The target is a bacterial putative 3-methyladenine DNA glycosylase.

Target sequence: MKLTYDFYNRHVVEVAKDLLGKKLVWGEFEGIITETEAYRGLDDAASHAALGMTSRSQIMFGPPGHVYVYLIYGMYHCLNIVTEESGQPSAVLIRGLKLSDVYLNGPGKICRHLNIDRTHNNLCLVNHDSMYLMEGITNPTYQETARVGIKKAVDKLWRFIITPEEMYHL

Starting minibinder sequence: SKVAELKRLSVKFMKKRSKDAADLMEDAENPKGLLEQVRKMLKHFKKNEKEVAATPEFKEIDRVYNEIVN

Structure prediction before any mutation:
Amino acid sequence: MKLTYDFYNRHVVEVAKDLLGKKLVWGEFEGIITETEAYRGLDDAASHAALGMTSRSQIMFGPPGHVYVYLIYGMYHCLNIVTEESGQPSAVLIRGLKLSDVYLNGPGKICRHLNIDRTHNNLCLVNHDSMYLMEGITNPTYQETARVGIKKAVDKLWRFIITPEEMYHL
Amino acid sequence: SKVAELKRLSVKFMKKRSKDAADLMEDAENPKGLLEQVRKMLKHFKKNEKEVAATPEFKEIDRVYNEIVN
């Protein structure tokens, strides 16, 4: 069963936790989400939307369940999923994905392997035939940590990662 | 080799700025893939982060890259 609009239309931290163990399907690819990070608009200095709406961050203010794809350092893309009601800028960064034979432990690795780029920006996971999320592993054990490589809002433990023990069973 | 040296320099440079970017460079599958990543990195910093592009560390990467591709 595809995850519905109501799954994404929740507080970004709740969605980030609940995304762990979910199956991401993109065409011929499918994998289990193993690591996420939450970013939330005006109350999170590390968010792309921290200083308000820009052409880049506009997607974060839009409807939940849409992907937000951006290029960083000119080098690699990052896949994010917009959360919360329109007008509330928030998104979850997908940092880890386990396919049957490979573990993609970094946002650039995920997009490179799955051939995701900015042409997929604003794609709706609720309505799209080829890209969507569905149930996978129920309630995997996970850890909460500070987000990777940020310099602001470092006190927020908004990185969620499936534990090594749980990962072993994947 | 010059490709191995370029990789070492580029990974060291990016580790100071992004673990994710450095890891991606370390995992480059072949010399062509690495050269493409370095080309994109060089272009980005020259355009968007001119203070960083002026550093001796960055200029060394640029020089080694150009020795390989030219």

Every structure and binding outcome here is a prediction, with no measured affinity behind it.

Round 1 makes the mutation D20E in the starting binder, and the calculation strongly disfavors it. D20, on binder helix 2, forms a salt bridge with target R95 and rests against target P107. Glutamate gives up that bridge, lying instead along target Y76, G106, P107 and G108 and hydrogen bonding to the backbone of G108 and K109. Since the charge is unchanged, the site probably prefers the shorter reach of aspartate. The starting design remains the incumbent, the best so far and the one the next mutation is made in.

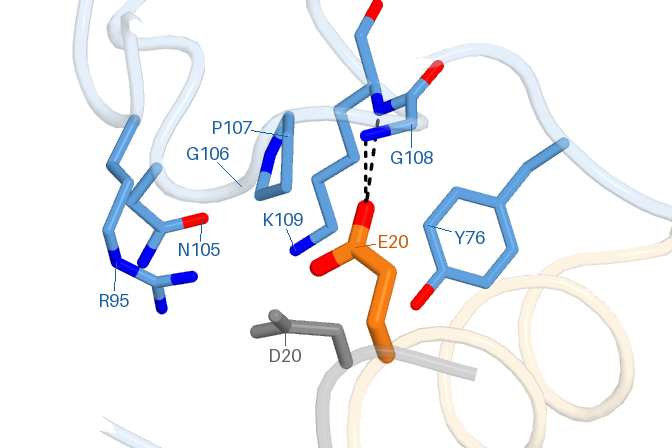
D20E beside target Y76, R95 and N105 through K109, with the old side chain gray, the new one orange and target residues blue. Dashes in these pictures mark polar contacts in a single prediction; the text goes by what most predictions agree on, which may be fewer bonds.

Round 2 pairs L24S with K40E, and the pair is heavily disfavored. On helix 2, L24 covers target Y76, G108 and K109, whereas serine reaches only Y76. On helix 3, E40 settles against target G74, which the lysine only grazes. Binder R17 also loses its backbone hydrogen bond to target Y73. Lost nonpolar coverage at position 24 is a plausible cause, though the mutations cannot be separated.

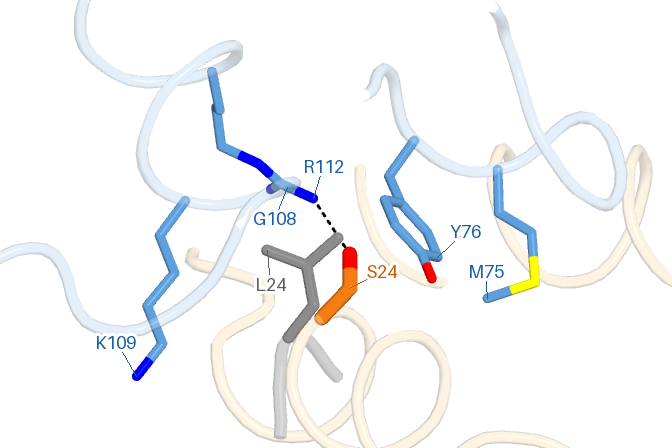
L24S with target M75, Y76, G108, K109 and R112.

In round 3, L24V alone is disfavored by the calculation. Valine is hydrophobic, but like serine it touches only target Y76, and the hydrogen bond from binder R17 again disappears. New contacts from binder D20 to target Y76 and binder A21 to target Y73 do not compensate. Position 24 seems to need reach as well as nonpolar character.

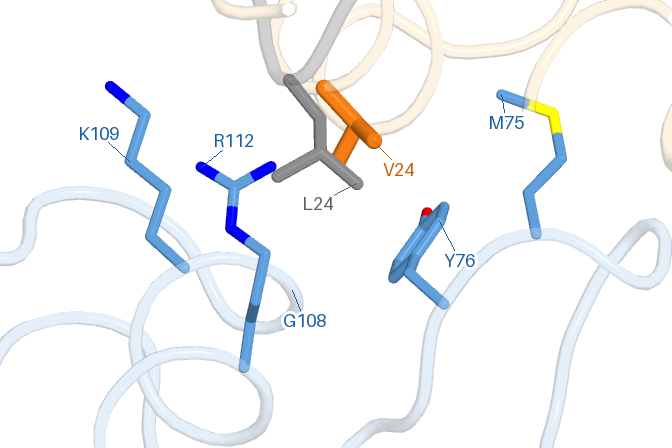
L24V with target M75, Y76, G108, K109 and R112.

Round 4 combines D20G and D27S, which the calculation disfavors by a wide margin. No reliable bound arrangement emerges, so only the old contacts can guide us. Glycine removes the carboxylate that pairs with target R95, while serine replaces an acid lying against target K109. Stripping negative charge from a helix that faces basic residues is a likely explanation.

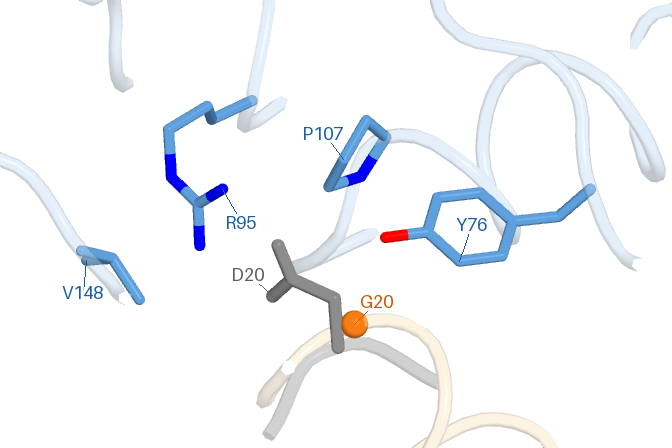
D20G with target Y76, R95, P107 and V148.

Round 5 tries D27N, and it is disfavored. Asparagine has nearly the shape of aspartate but no charge, and it keeps no stable contact with target K109 or anything else on the target. The effects spread along helix 2: D20 loses its bridge to target R95, and L24 leaves target Y76 and G108. Binder K19 also comes close to the like-charged target K109. The acid at 27 may help position the whole helix.

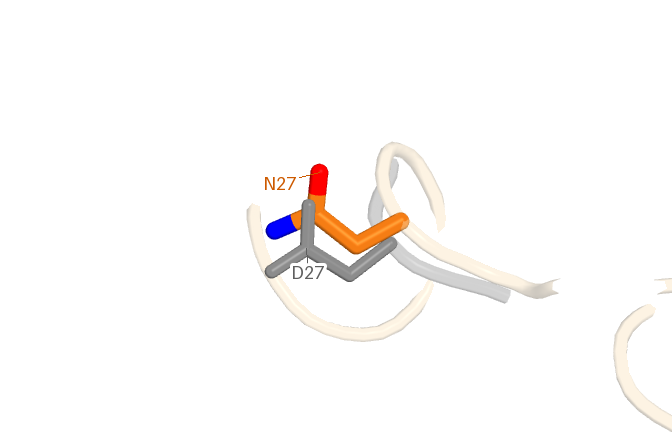
D27N, with the old binder laid onto the new pose and no target residue near enough to draw.

Round 6 introduces R63K, which is neither favored nor disfavored. Position 63 is on helix 5, where neither side chain makes lasting contact with the target, and the swap preserves the positive charge. The incumbent keeps R63.

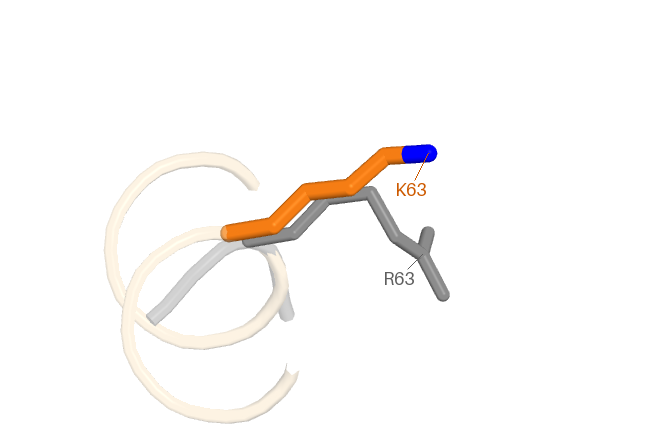
R63K, with no target residue near enough to draw.

In round 7, A21Q and E49L together are strongly disfavored. The complex cannot be modelled with confidence. In the incumbent, A21 on helix 2 tucks against target M75 and Y76, while the loop residue E49 only brushes target Y73. Glutamine may be too large for the space alanine occupies, but a contribution from E49L cannot be excluded.

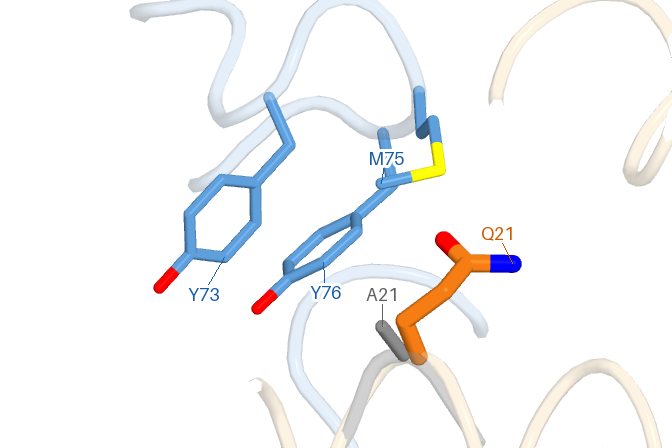
A21Q with target Y73, M75 and Y76.

Round 8 pairs M25L with A28E, and the calculation favors the result. On helix 2, leucine keeps the contact that methionine makes with target M75, using a less flexible side chain. In the following loop, A28 has no steady partner, but glutamate reaches target R112 and forms a salt bridge. Binder D20 also gains contact with target Y76. The new charge pair is an attractive explanation, although neither mutation is tested alone. Both pass into the new incumbent.

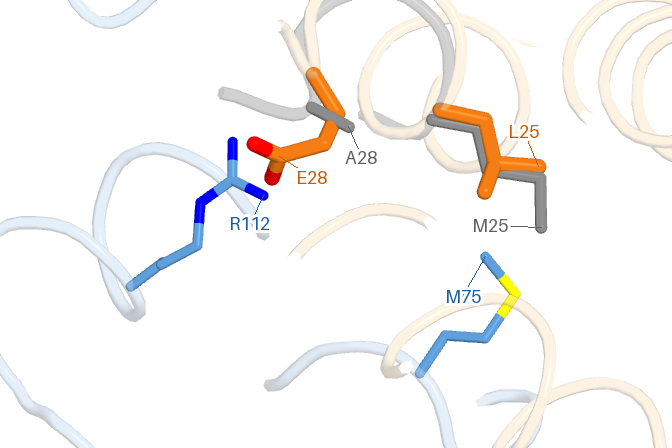
M25L and A28E with target M75 and R112.

Round 9 makes S18E, which is disfavored. In the incumbent, this loop serine lies against target Y73 and hydrogen bonds to target Y76, and glutamate does both as well. The differences lie elsewhere: binder K40 gains contact with target G74, and binder R17 loses its backbone hydrogen bond to Y73. Perhaps the longer side chain fits only by disturbing the neighboring backbone.

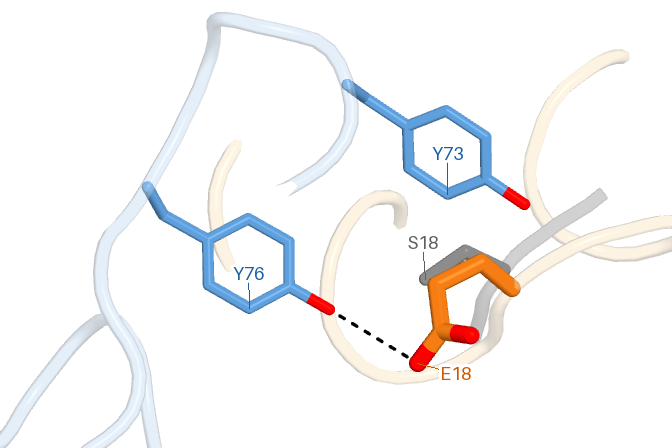
S18E with target Y73 and Y76.

Round 10 brings H44D and F45W, and the calculation heavily disfavors them. Both helix 3 positions still touch target Y73, and D44 adds target G74. However, the hydrogen bonds from binder R17 to Y73 and from binder S18 to target Y76 are lost. A new charge and a bulkier ring may alter how the tyrosine is seated, with either or both responsible.

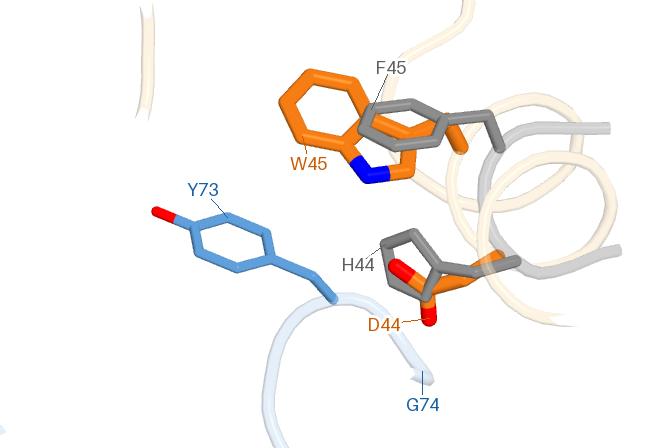
H44D and F45W with target Y73 and G74.

In round 11, the single mutation H44Q is disfavored. Glutamine touches target Y73 and G74, and binder D27 gains a salt bridge to target R112. Yet the same hydrogen bonds from binder R17 and S18 vanish, along with the contact between binder D20 and target Y76. Both replacements at 44 lack histidine's flat ring, which suggests that the ring suits the target tyrosine.

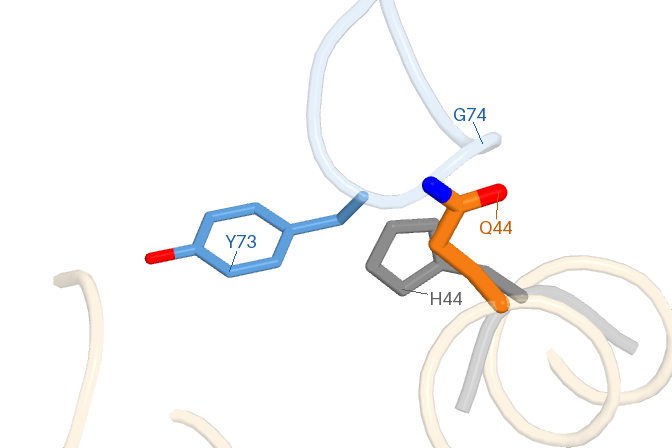
H44Q with target Y73 and G74.

Round 12 combines D20Y with L25M and is strongly disfavored. The calculation finds no trustworthy placement for this binder. Tyrosine puts a large neutral ring where aspartate pairs with target R95 and fits against target Y76 and P107. Methionine at 25 is compatible with target M75 in the starting design, so D20Y is the likelier cause.

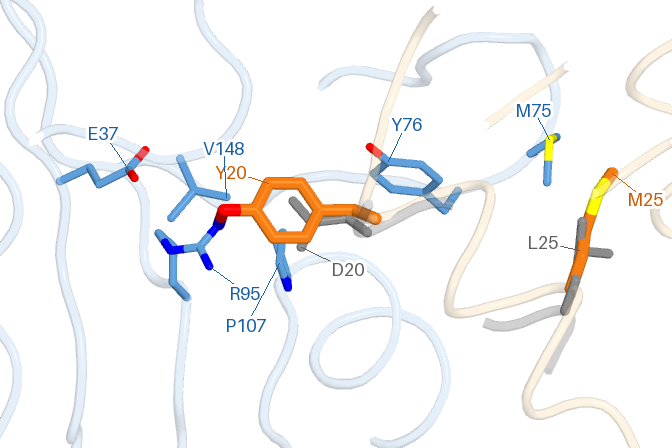
D20Y and L25M with target E37, M75, Y76, R95, P107 and V148.

Round 13 tries K40G, and it is favored by the calculation. Lysine and glycine alike only skim target Y73 and G74 from helix 3, while binder S18, D20 and A21 all lose interactions with target Y76. The contacts do not explain this result, and glycine usually destabilizes a helix. G40 nevertheless joins L25 and E28 in the incumbent.

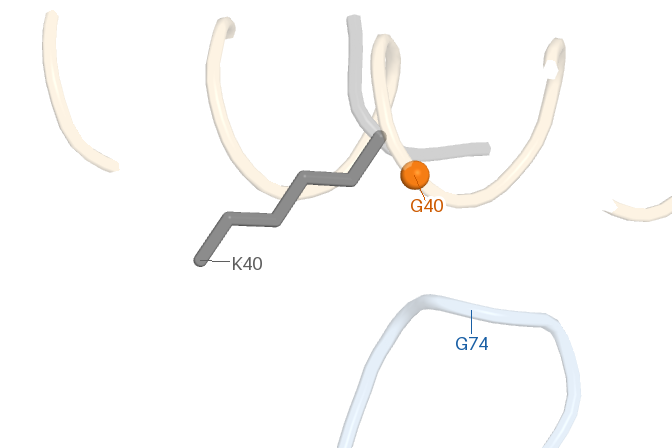
K40G with target G74.

Round 14 makes L25A, which the calculation disfavors by a large margin. Leucine presses against target M75, but alanine holds no steady contact, and the binder shifts on the target. Binder A21 leaves M75, and binder L24 leaves target Y76 and G108. New interactions, including a hydrogen bond from binder K19 to target Y39, do not make up the difference. A sizable hydrophobic side chain at 25 appears to anchor helix 2.

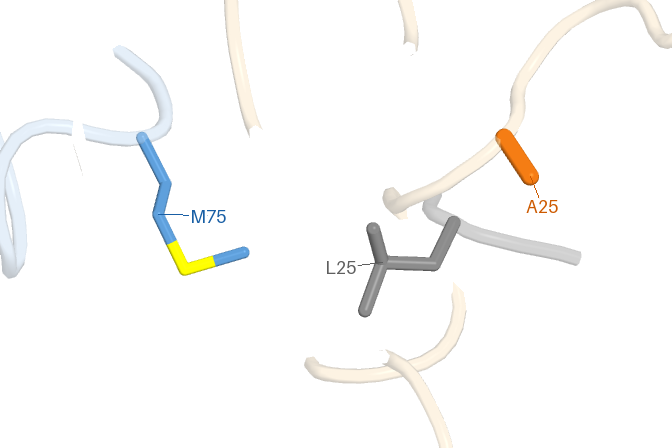
L25A with target M75.

In round 15, the mutation is L24F, and the calculation favors it. The incumbent's leucine touches target Y76, G108, K109 and R112. Phenylalanine trades K109 for target M75 and adds a backbone hydrogen bond with R112. Binder D27 switches its salt bridge from K109 to R112, and binder A21 gains contact with target Y73. Taken with serine and valine, this suggests a surface that rewards a large nonpolar side chain. F24 is carried forward.

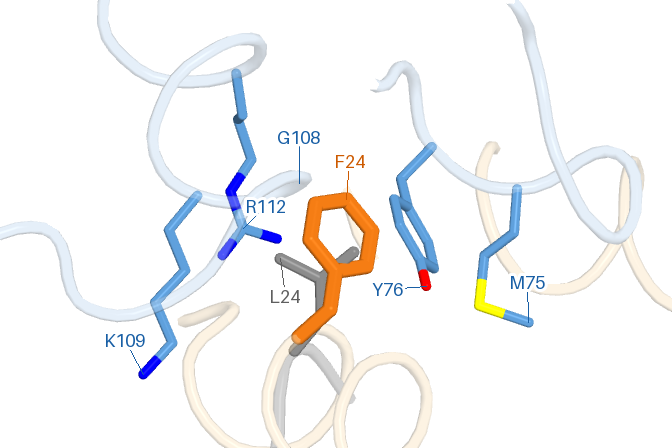
L24F with target M75, Y76, G108, K109 and R112.

Round 16 pairs D20E with G40N, and the combination is strongly disfavored. This time E20 keeps both the salt bridge to target R95 and the contact with target P107, while N40, like glycine, scarcely meets target Y73 and G74. The contacts offer no explanation. Round 1 casts suspicion on D20E, hinting that the bridge alone is not enough, but G40N may also contribute.

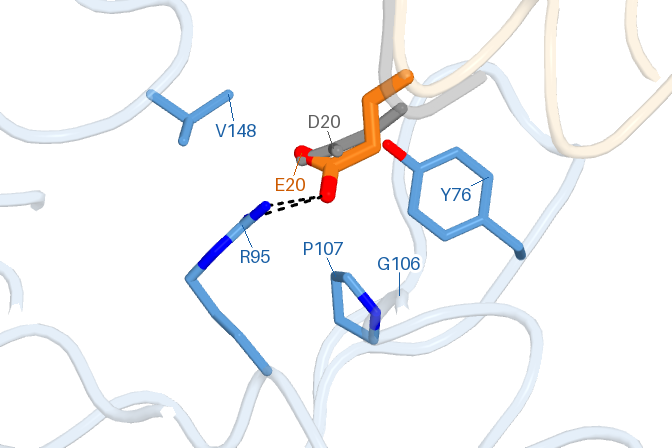
D20E with target Y76, R95, G106, P107 and V148.

The best design overall is the incumbent from round 15, carrying L24F, M25L, A28E and K40G. The calculation strongly favors it over the start and models its interface with confidence.

Final sequence: SKVAELKRLSVKFMKKRSKDAADFLEDEENPKGLLEQVRGMLKHFKKNEKEVAATPEFKEIDRVYNEIVN

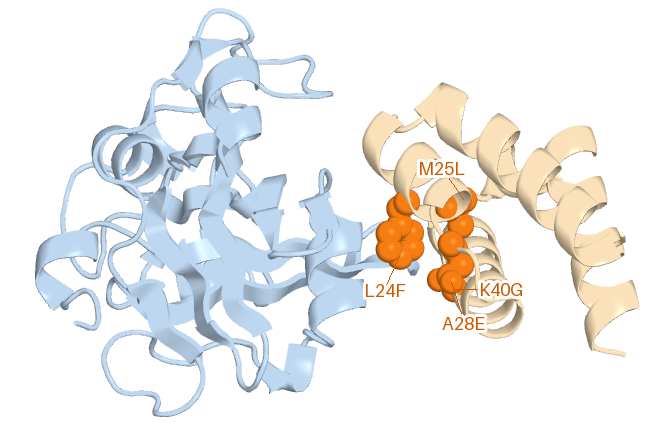
The whole final complex, with the target pale blue, the binder pale orange and side chains that differ from the start as orange spheres.

Against this target, the predictions favor a hydrophobic center flanked by acids. At the center, binder helix 2 covers target M75, Y76 and G108. Position 24 does best with phenylalanine, ahead of leucine and the shorter valine, and position 25 needs bulk such as leucine's. Position 21 probably should stay small. On one flank, aspartate at binder position 20 pairs with target R95, and every variant that replaces it fares far worse, even with glutamate. On the other, binder D27 and E28 pair with target R112, with D27 also lying against target K109.

The predictions also favor preserving the surroundings of target Y73, formed by binder M14, S18, A21, H44 and F45, with M14 and M41 also meeting target M75. Histidine is preferred at 44 and serine at 18, while glycine is favored at 40 for reasons the contacts leave open. The changes to avoid are shrinking the side chains at 24 or 25, lengthening or removing the acid at 20, neutralizing the acid at 27, and, on less direct evidence, adding bulk or negative charge around target Y73.